A glutamate on a helix, with a serine and a threonine about one turn along, marks the site examined here on 7,8-dihydroneopterin aldolase from an Acidobacteriota bacterium. The binder is a 115-residue nanobody, numbered sequentially along its chain rather than by an antibody scheme. All structures and binding outcomes below come from structure prediction, not from experiment.

Target sequence: MTGEISVRGIRFHAFHGLTKLERKIGVRHRVDVDLVAPIGRAAESDRVEDTIDYRQVHDLVVKIGRENSFHLIETLAVRIARELLSTFSCERVRVAVQKETPVVDGIVDSVGVSVTLDRETT

Starting nanobody: EVQLVESGGGLVQTGDSLRLSCAASGSISSDYSMAWFRQAPGKQRELVARVSLTGFTIYADFAKVRFTISRDTAKQTVYLQMSSLRPEDTAVYYCAVNIGLGQYWGQGTQVTVSS

The two are predicted to dock like this:
Amino acid sequence: MTGEISVRGIRFHAFHGLTKLERKIGVRHRVDVDLVAPIGRAAESDRVEDTIDYRQVHDLVVKIGRENSFHLIETLAVRIARELLSTFSCERVRVAVQKETPVVDGIVDSVGVSVTLDRETT
Amino acid sequence: EVQLVESGGGLVQTGDSLRLSCAASGSISSDYSMAWFRQAPGKQRELVARVSLTGFTIYADFAKVRFTISRDTAKQTVYLQMSSLRPEDTAVYYCAVNIGLGQYWGQGTQVTVSS
Repeated sequence: MTGEISVRGIRFHAFHGLTKLERKIGVRHRVDVDLVAPIGRAAESDRVEDTIDYRQVHDLVVKIGRENSFHLIETLAVRIARELLSTFSCERVRVAVQKETPVVDGIVDSVGVSVTLDRETT
Repeated sequence: EVQLVESGGGLVQTGDSLRLSCAASGSISSDYSMAWFRQAPGKQRELVARVSLTGFTIYADFAKVRFTISRDTAKQTVYLQMSSLRPEDTAVYYCAVNIGLGQYWGQGTQVTVSS
């Protein structure tokens, strides 16, 4: 039995971007994560060790987000997605990264990227 | 089939250190992560630490300062260095490996910390 585990609205201050302001002062980021994974064992056992613990997902995202300073949010999104696949037993991961205070000439609510990665079989 | 063999448990005193090891038998050709869990009598099994193939680590709050997880990829082995042990660390410590979508468990090794 396959299900989707979601951790949405993960927010942190970080220094990703091309501009001097973004790289020195930083901006607020939001990350949403959706993981497609087997949930049948956990649904029968009611034990956290039989599922993907969303607290661990949150901690992974914040750690990667705060410990790096990439030029592109595409790089951040892909790095998070790859690490989620490497760390957890999921078959697909979707990672959406947004800058909530984007540095642009104009007024926008946010800028963002979304990436979907599937586990390679073997 | 993957088999996990834990070692390094035992009886120690408060303040001592122990190093647990867990080796996975068989060839693993896909991405995998390895973890340590523990279960005290009458309690639920809980994560201690996890390490991915890329070396990314996750620790439970109680383990962040006193425990270090590491791996030797060539030997398919994970280690747990435990320092400043306390009586509340007394538990059976289980190795787990996640390979693709599968999860495999060792038989566990007893760690007992006396006051």

At the start, the nanobody's CDR2 residues S52 and T54 hydrogen-bond to that glutamate, target E83, while F56 lies against target L60, K63, I64 and E83. S33 in CDR1 bonds to the backbone of target T87, CDR3 gathers around target S89, and framework residues meet target E49 and Q56. Every swap is in the nanobody, and each variant is compared with its parent, the best design up to that point.

With L53D+I58L+L101D, predicted binding is weaker. In CDR2, D53 makes hydrogen bonds to target S86, which leucine only grazed, and L58 adds target D59 to its contact with Q56. In CDR3, however, L101 rested against target P38, S89, C90 and E91, whereas D101 keeps only P38 and brings its negative charge close to E91. That repulsion and the lost packing may outweigh the gains, though the swaps are not tested separately. The parent is retained.

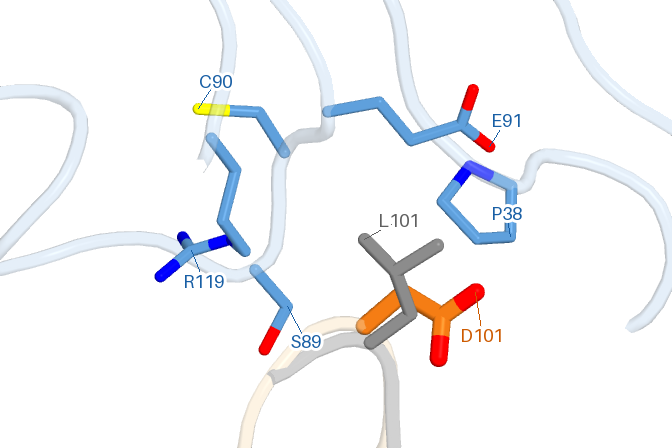
L101D beside target P38, S89, C90, E91 and R119, with the old side chain gray, the new one orange and target residues blue. These views use one predicted model apiece and draw its polar contacts as dashes; a bond that most other predictions lack is treated as absent in the text.

L101Y alone is strongly disfavored by the calculation. The variant has no reliable docked position, so no new contacts can be described. The patch formed by target P38, S89, C90 and E91 plausibly suits a flexible leucine better than a long, rigid aromatic side chain. Leucine stays.

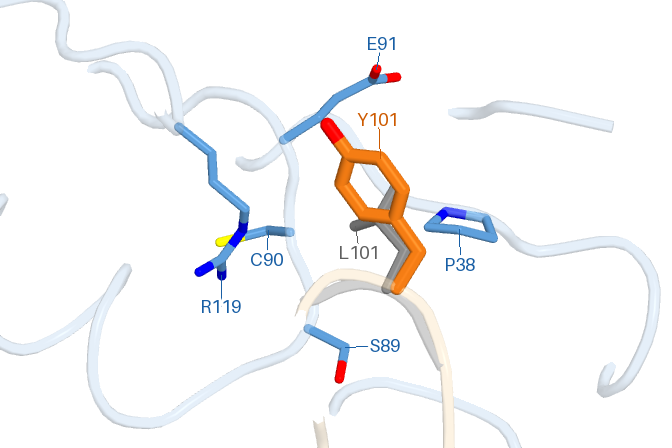
L101Y with target P38, S89, C90, E91 and R119.

Computed binding goes down sharply for S30K+S33T+N98S, which is set aside. In the parent, S30 makes no lasting target contact, S33 bonds to the backbone of target T87, and N98 in CDR3 bonds to target S89. An added methyl at 33 or a shorter reach at 98 could disturb those bonds, but the complex is too uncertain to tell.

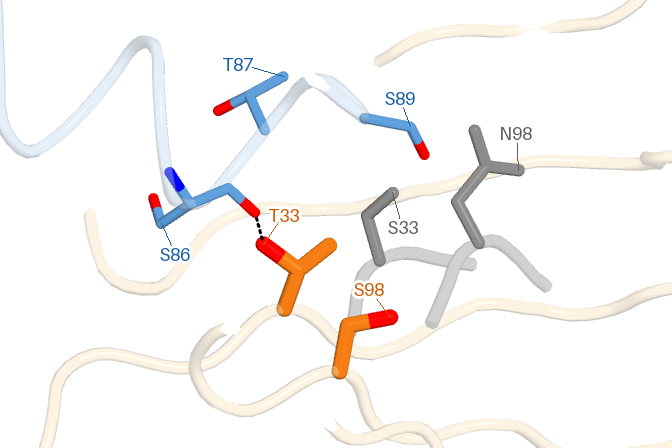
S33T and N98S near target S86, T87 and S89.

N98L+G100L is predicted to be very harmful and is also dropped. Both original CDR3 residues hydrogen-bond to target S89, N98 through its side chain and G100 through its backbone. Leucine cannot replace the side-chain bond and restricts the backbone more than glycine does, either of which might explain why no convincing complex emerges.

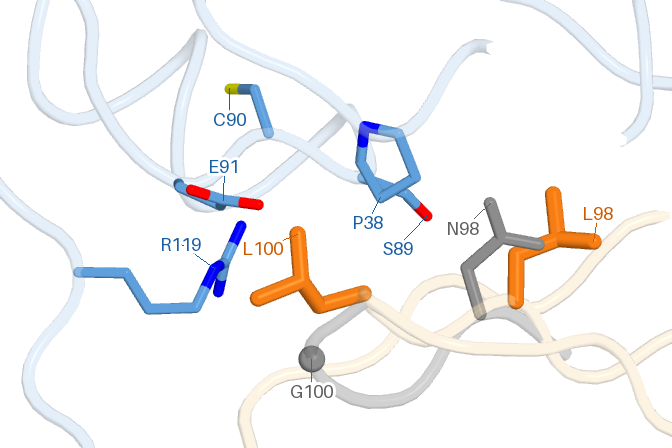
G100L and N98L with target P38, S89, C90, E91 and R119.

For L53V+T54S, predicted binding is much stronger. Where L53 only brushed target S86, V53 sits against S86 and T87, and its backbone hydrogen-bonds to target E83 and T87. S54 preserves threonine's bond to E83 and adds one from its backbone. Nearby, F56 gains contact with target E67 and I58 with target D59, although a few contacts elsewhere lapse. The smaller side chains seem to let CDR2 settle closer to the helix, where backbone NH groups can serve the glutamate's carboxylate. The credit belongs to the pair, and this variant becomes the parent.

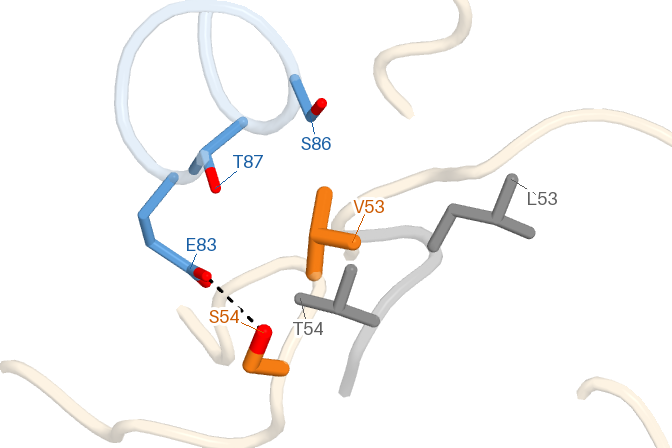
L53V and T54S beside target E83, S86 and T87.

N98R is computed to be highly unfavorable. Arginine still bonds to target S89 and also reaches S86 and the T87 backbone, but the nanobody shifts on the target. Its D31 gains a salt bridge to target R82, while S33 loses its hold on target T87 and framework L47 leaves target Q56. The long side chain apparently fits only by displacing the binder, at a cost the new contacts do not repay. The swap is not kept.

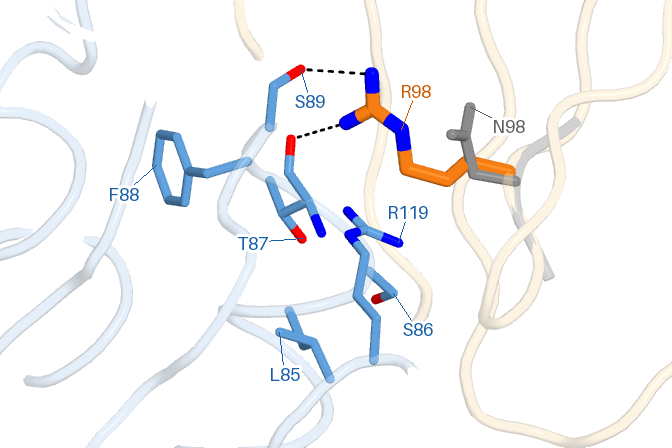
N98R with target S86, T87, F88, S89 and R119, the old binder superimposed on the new pose.

The calculation also heavily disfavors N98R+I99D+L101V, and the parent stands. I99 has no persistent target contact to lose, but L101 lies along target S89, C90, E91 and R119, which valine may be too short to span. No dependable arrangement is found. Since N98R is damaging alone, little can be concluded about its companions.

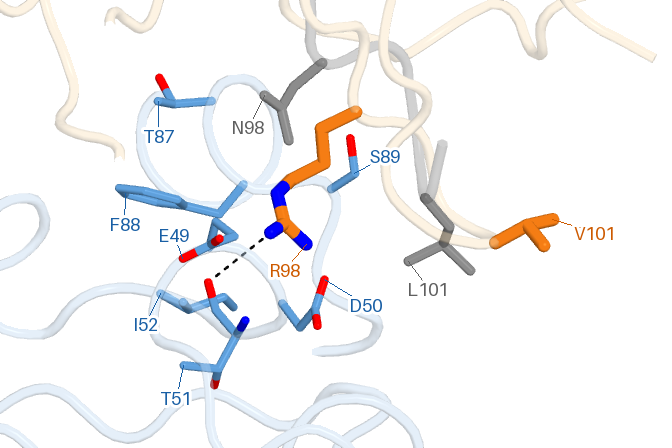
N98R and L101V with target residues including E49, T87, F88 and S89.

Computed binding goes up with V53S. Serine retains valine's backbone bonds to target E83 and T87 and adds side-chain hydrogen bonds to E83 and S86, while giving up packing against T87. The binder's D31 now meets target S86, and its F56 loses contact with target K63. A small hydroxyl side chain probably suits this polar spot because it can donate to the carboxylate without crowding the loop. S53 is carried forward.

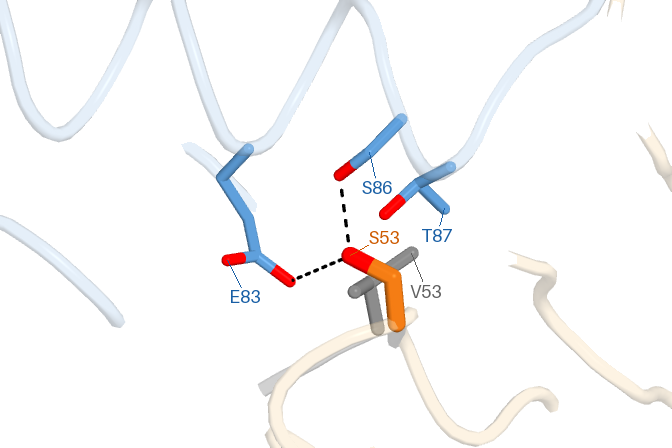
V53S beside target E83, S86 and T87.

F56Y+Y59K+N98T is favored by the calculation. Y56 keeps the ring's contacts with target L60, I64, E67 and E83, recovers K63, and hydrogen-bonds to target N68. K59, like the tyrosine before it, only skims target D59. T98 trades asparagine's bond to target S89 for close contact with F88 and S89. Hydrogen bonds from T57 to target K63 and from the G100 backbone to target R119 are lost. Tyrosine's combination of a ring for the nonpolar surface and a hydroxyl for its polar edge is an attractive explanation, but no variant isolates it. All three swaps enter the parent.

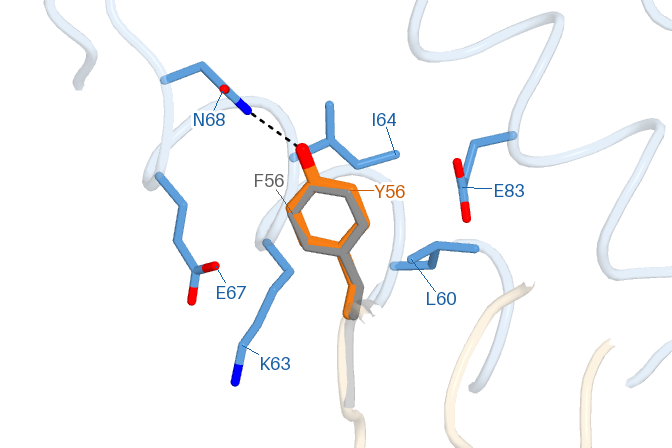
F56Y among target L60, K63, I64, E67, N68 and E83.

Predicted binding is far weaker for S33G+I58F+T98L, which cannot be placed on the target with confidence. Glycine removes the hydroxyl that bonds to the target's T87 backbone. Phenylalanine may be too bulky where I58 meets target Q56, D59 and L60, as may leucine where T98 meets target F88 and S89. None of the swaps is adopted.

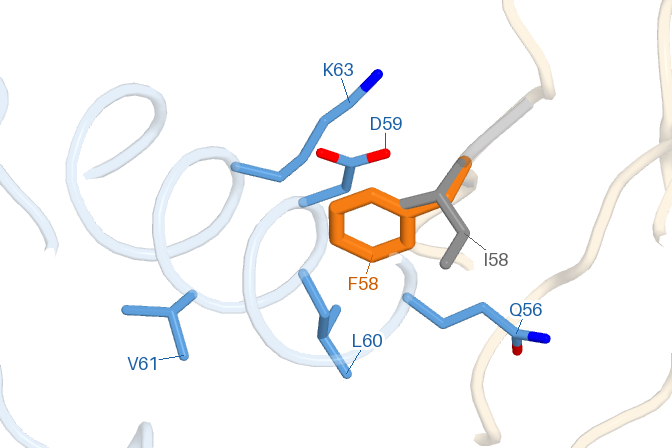
I58F near target Q56, D59, L60 and K63, with the variant overlaid on the parent's pose.

S53H+G55P+G100S is computed to be unfavorable. Of serine's bonds to target E83, S86 and T87, H53 retains only the backbone bond to E83. P55 loses glycine's faint contact with E83, and S52 parts from target L60. In CDR3, S100 contacts target R119 and bonds to it through the backbone, where glycine was only loosely engaged. The thinner CDR2 network is the likely cost, whether from histidine's bulk or proline's rigidity. The parent is unchanged.

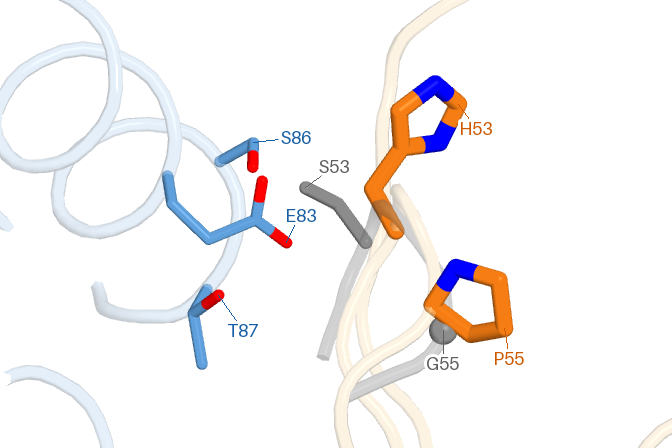
S53H and G55P beside target E83, S86 and T87.

With S53P+Y56E, computed binding drops steeply and no trustworthy complex remains. Proline has neither the backbone NH nor the hydroxyl that S53 can offer target E83. Glutamate replaces the ring lying on target L60 and I64 with a negative charge that would sit near target E67 and E83. Either change could be enough, and both are discarded.

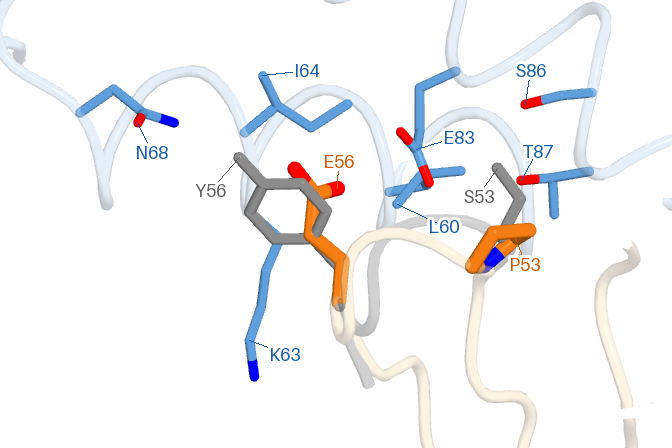
Y56E and S53P with target L60, I64, N68, E83, S86 and T87, the variant overlaid on the parent's pose.

S33E+I58T is predicted to be severely harmful, so the parent is kept. Glutamate is much longer than S33 and cannot donate a hydrogen bond to a backbone carbonyl, while threonine offers less nonpolar surface than I58 to target Q56, D59 and L60. These readings rest on the parent's contacts, because the variant's placement is unresolved.

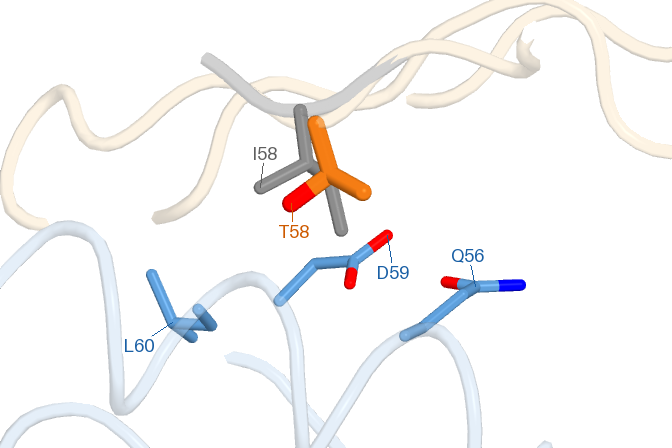
I58T near target Q56, D59 and L60, with the variant overlaid on the parent's pose.

Y32F+S52W makes predicted binding much weaker, again without a reliable docking, and is rejected. Y32 in CDR1 only brushes target S86, whereas S52 is tucked among target L60, E83 and T87 and bonds to E83. Tryptophan seems the likelier cause, since a space that fits serine would hardly hold an indole ring.

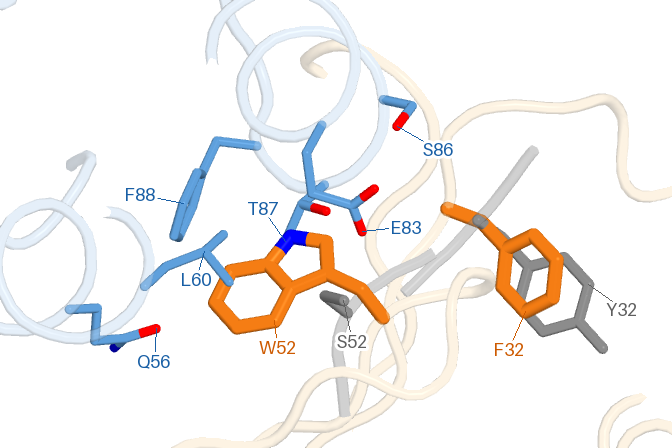
S52W and Y32F with target L60, E83, S86 and T87, the variant overlaid on the parent's pose.

The calculation strongly disfavors S52V+Y56P+G100Y, which is not carried forward. Valine lacks the hydroxyl that bonds to target E83, proline removes the ring spanning the target's L60–N68 stretch, and tyrosine adds bulk near target F88, S89 and R119. With no credible complex to inspect, their shares of the loss are unknown.

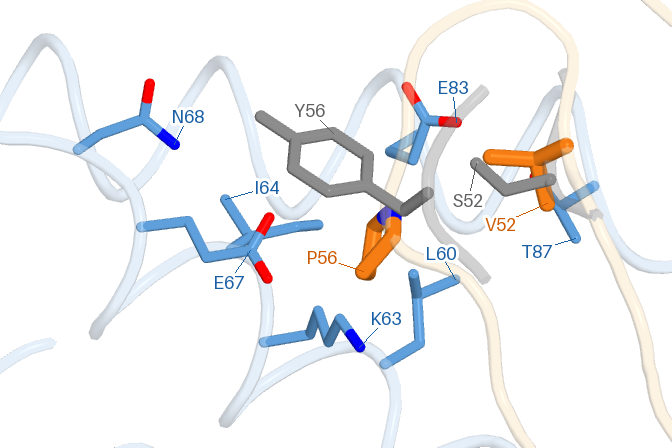
Y56P and S52V with target L60, K63, I64, N68, E83 and T87, the variant overlaid on the parent's pose.

G102A is predicted to be harmless, with essentially no change in computed binding. Alanine, like glycine, has only marginal contact with target S89. The G100 backbone gains a bond to S89 while T98 loses contact with it. This edge of CDR3 appears to tolerate a methyl group without benefit, and glycine is retained.

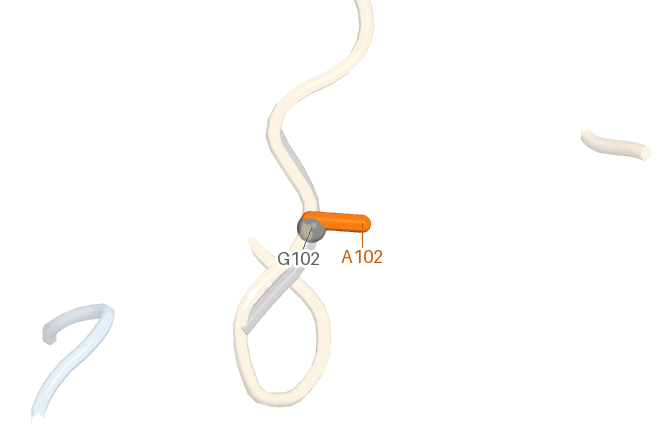
G102A, with no target residue close enough to be drawn.

The best design overall carries L53S+T54S+F56Y+Y59K+N98T. Its interface is confidently modelled, and its predicted binding is much stronger than that of the starting nanobody.

Final nanobody: EVQLVESGGGLVQTGDSLRLSCAASGSISSDYSMAWFRQAPGKQRELVARVSSSGYTIKADFAKVRFTISRDTAKQTVYLQMSSLRPEDTAVYYCAVTIGLGQYWGQGTQVTVSS

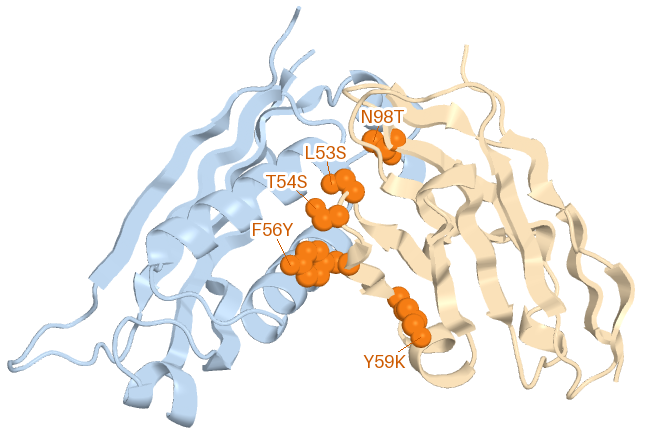
The final complex, with the target pale blue, the binder pale orange and side chains that differ from the start shown as orange spheres.

For this target, the predictions favor a compact CDR2 that surrounds target E83 with hydrogen-bond donors. Serines at binder positions 52, 53 and 54 supply hydroxyls and backbone contacts, with S53 also engaging target S86 and T87. The neighboring helix is best served by an aromatic ring at binder position 56, over target L60 and I64, with tyrosine also reaching N68, and by isoleucine at 58. Around the target's T87–E91 stretch, the preferred binder has serine at 33, a compact polar residue such as threonine or asparagine at 98, and leucine at 101. Unchanged framework residues complete the interface at target E49 and Q56.

The clearest swaps to avoid are arginine at binder position 98 and tyrosine at 101, each predicted to be very harmful alone. Evidence from combined swaps also argues, less directly, against bulky residues at 52 and 53, proline within CDR2, replacing S33, and acidic side chains at 56 or 101, where they would face the target's own glutamates.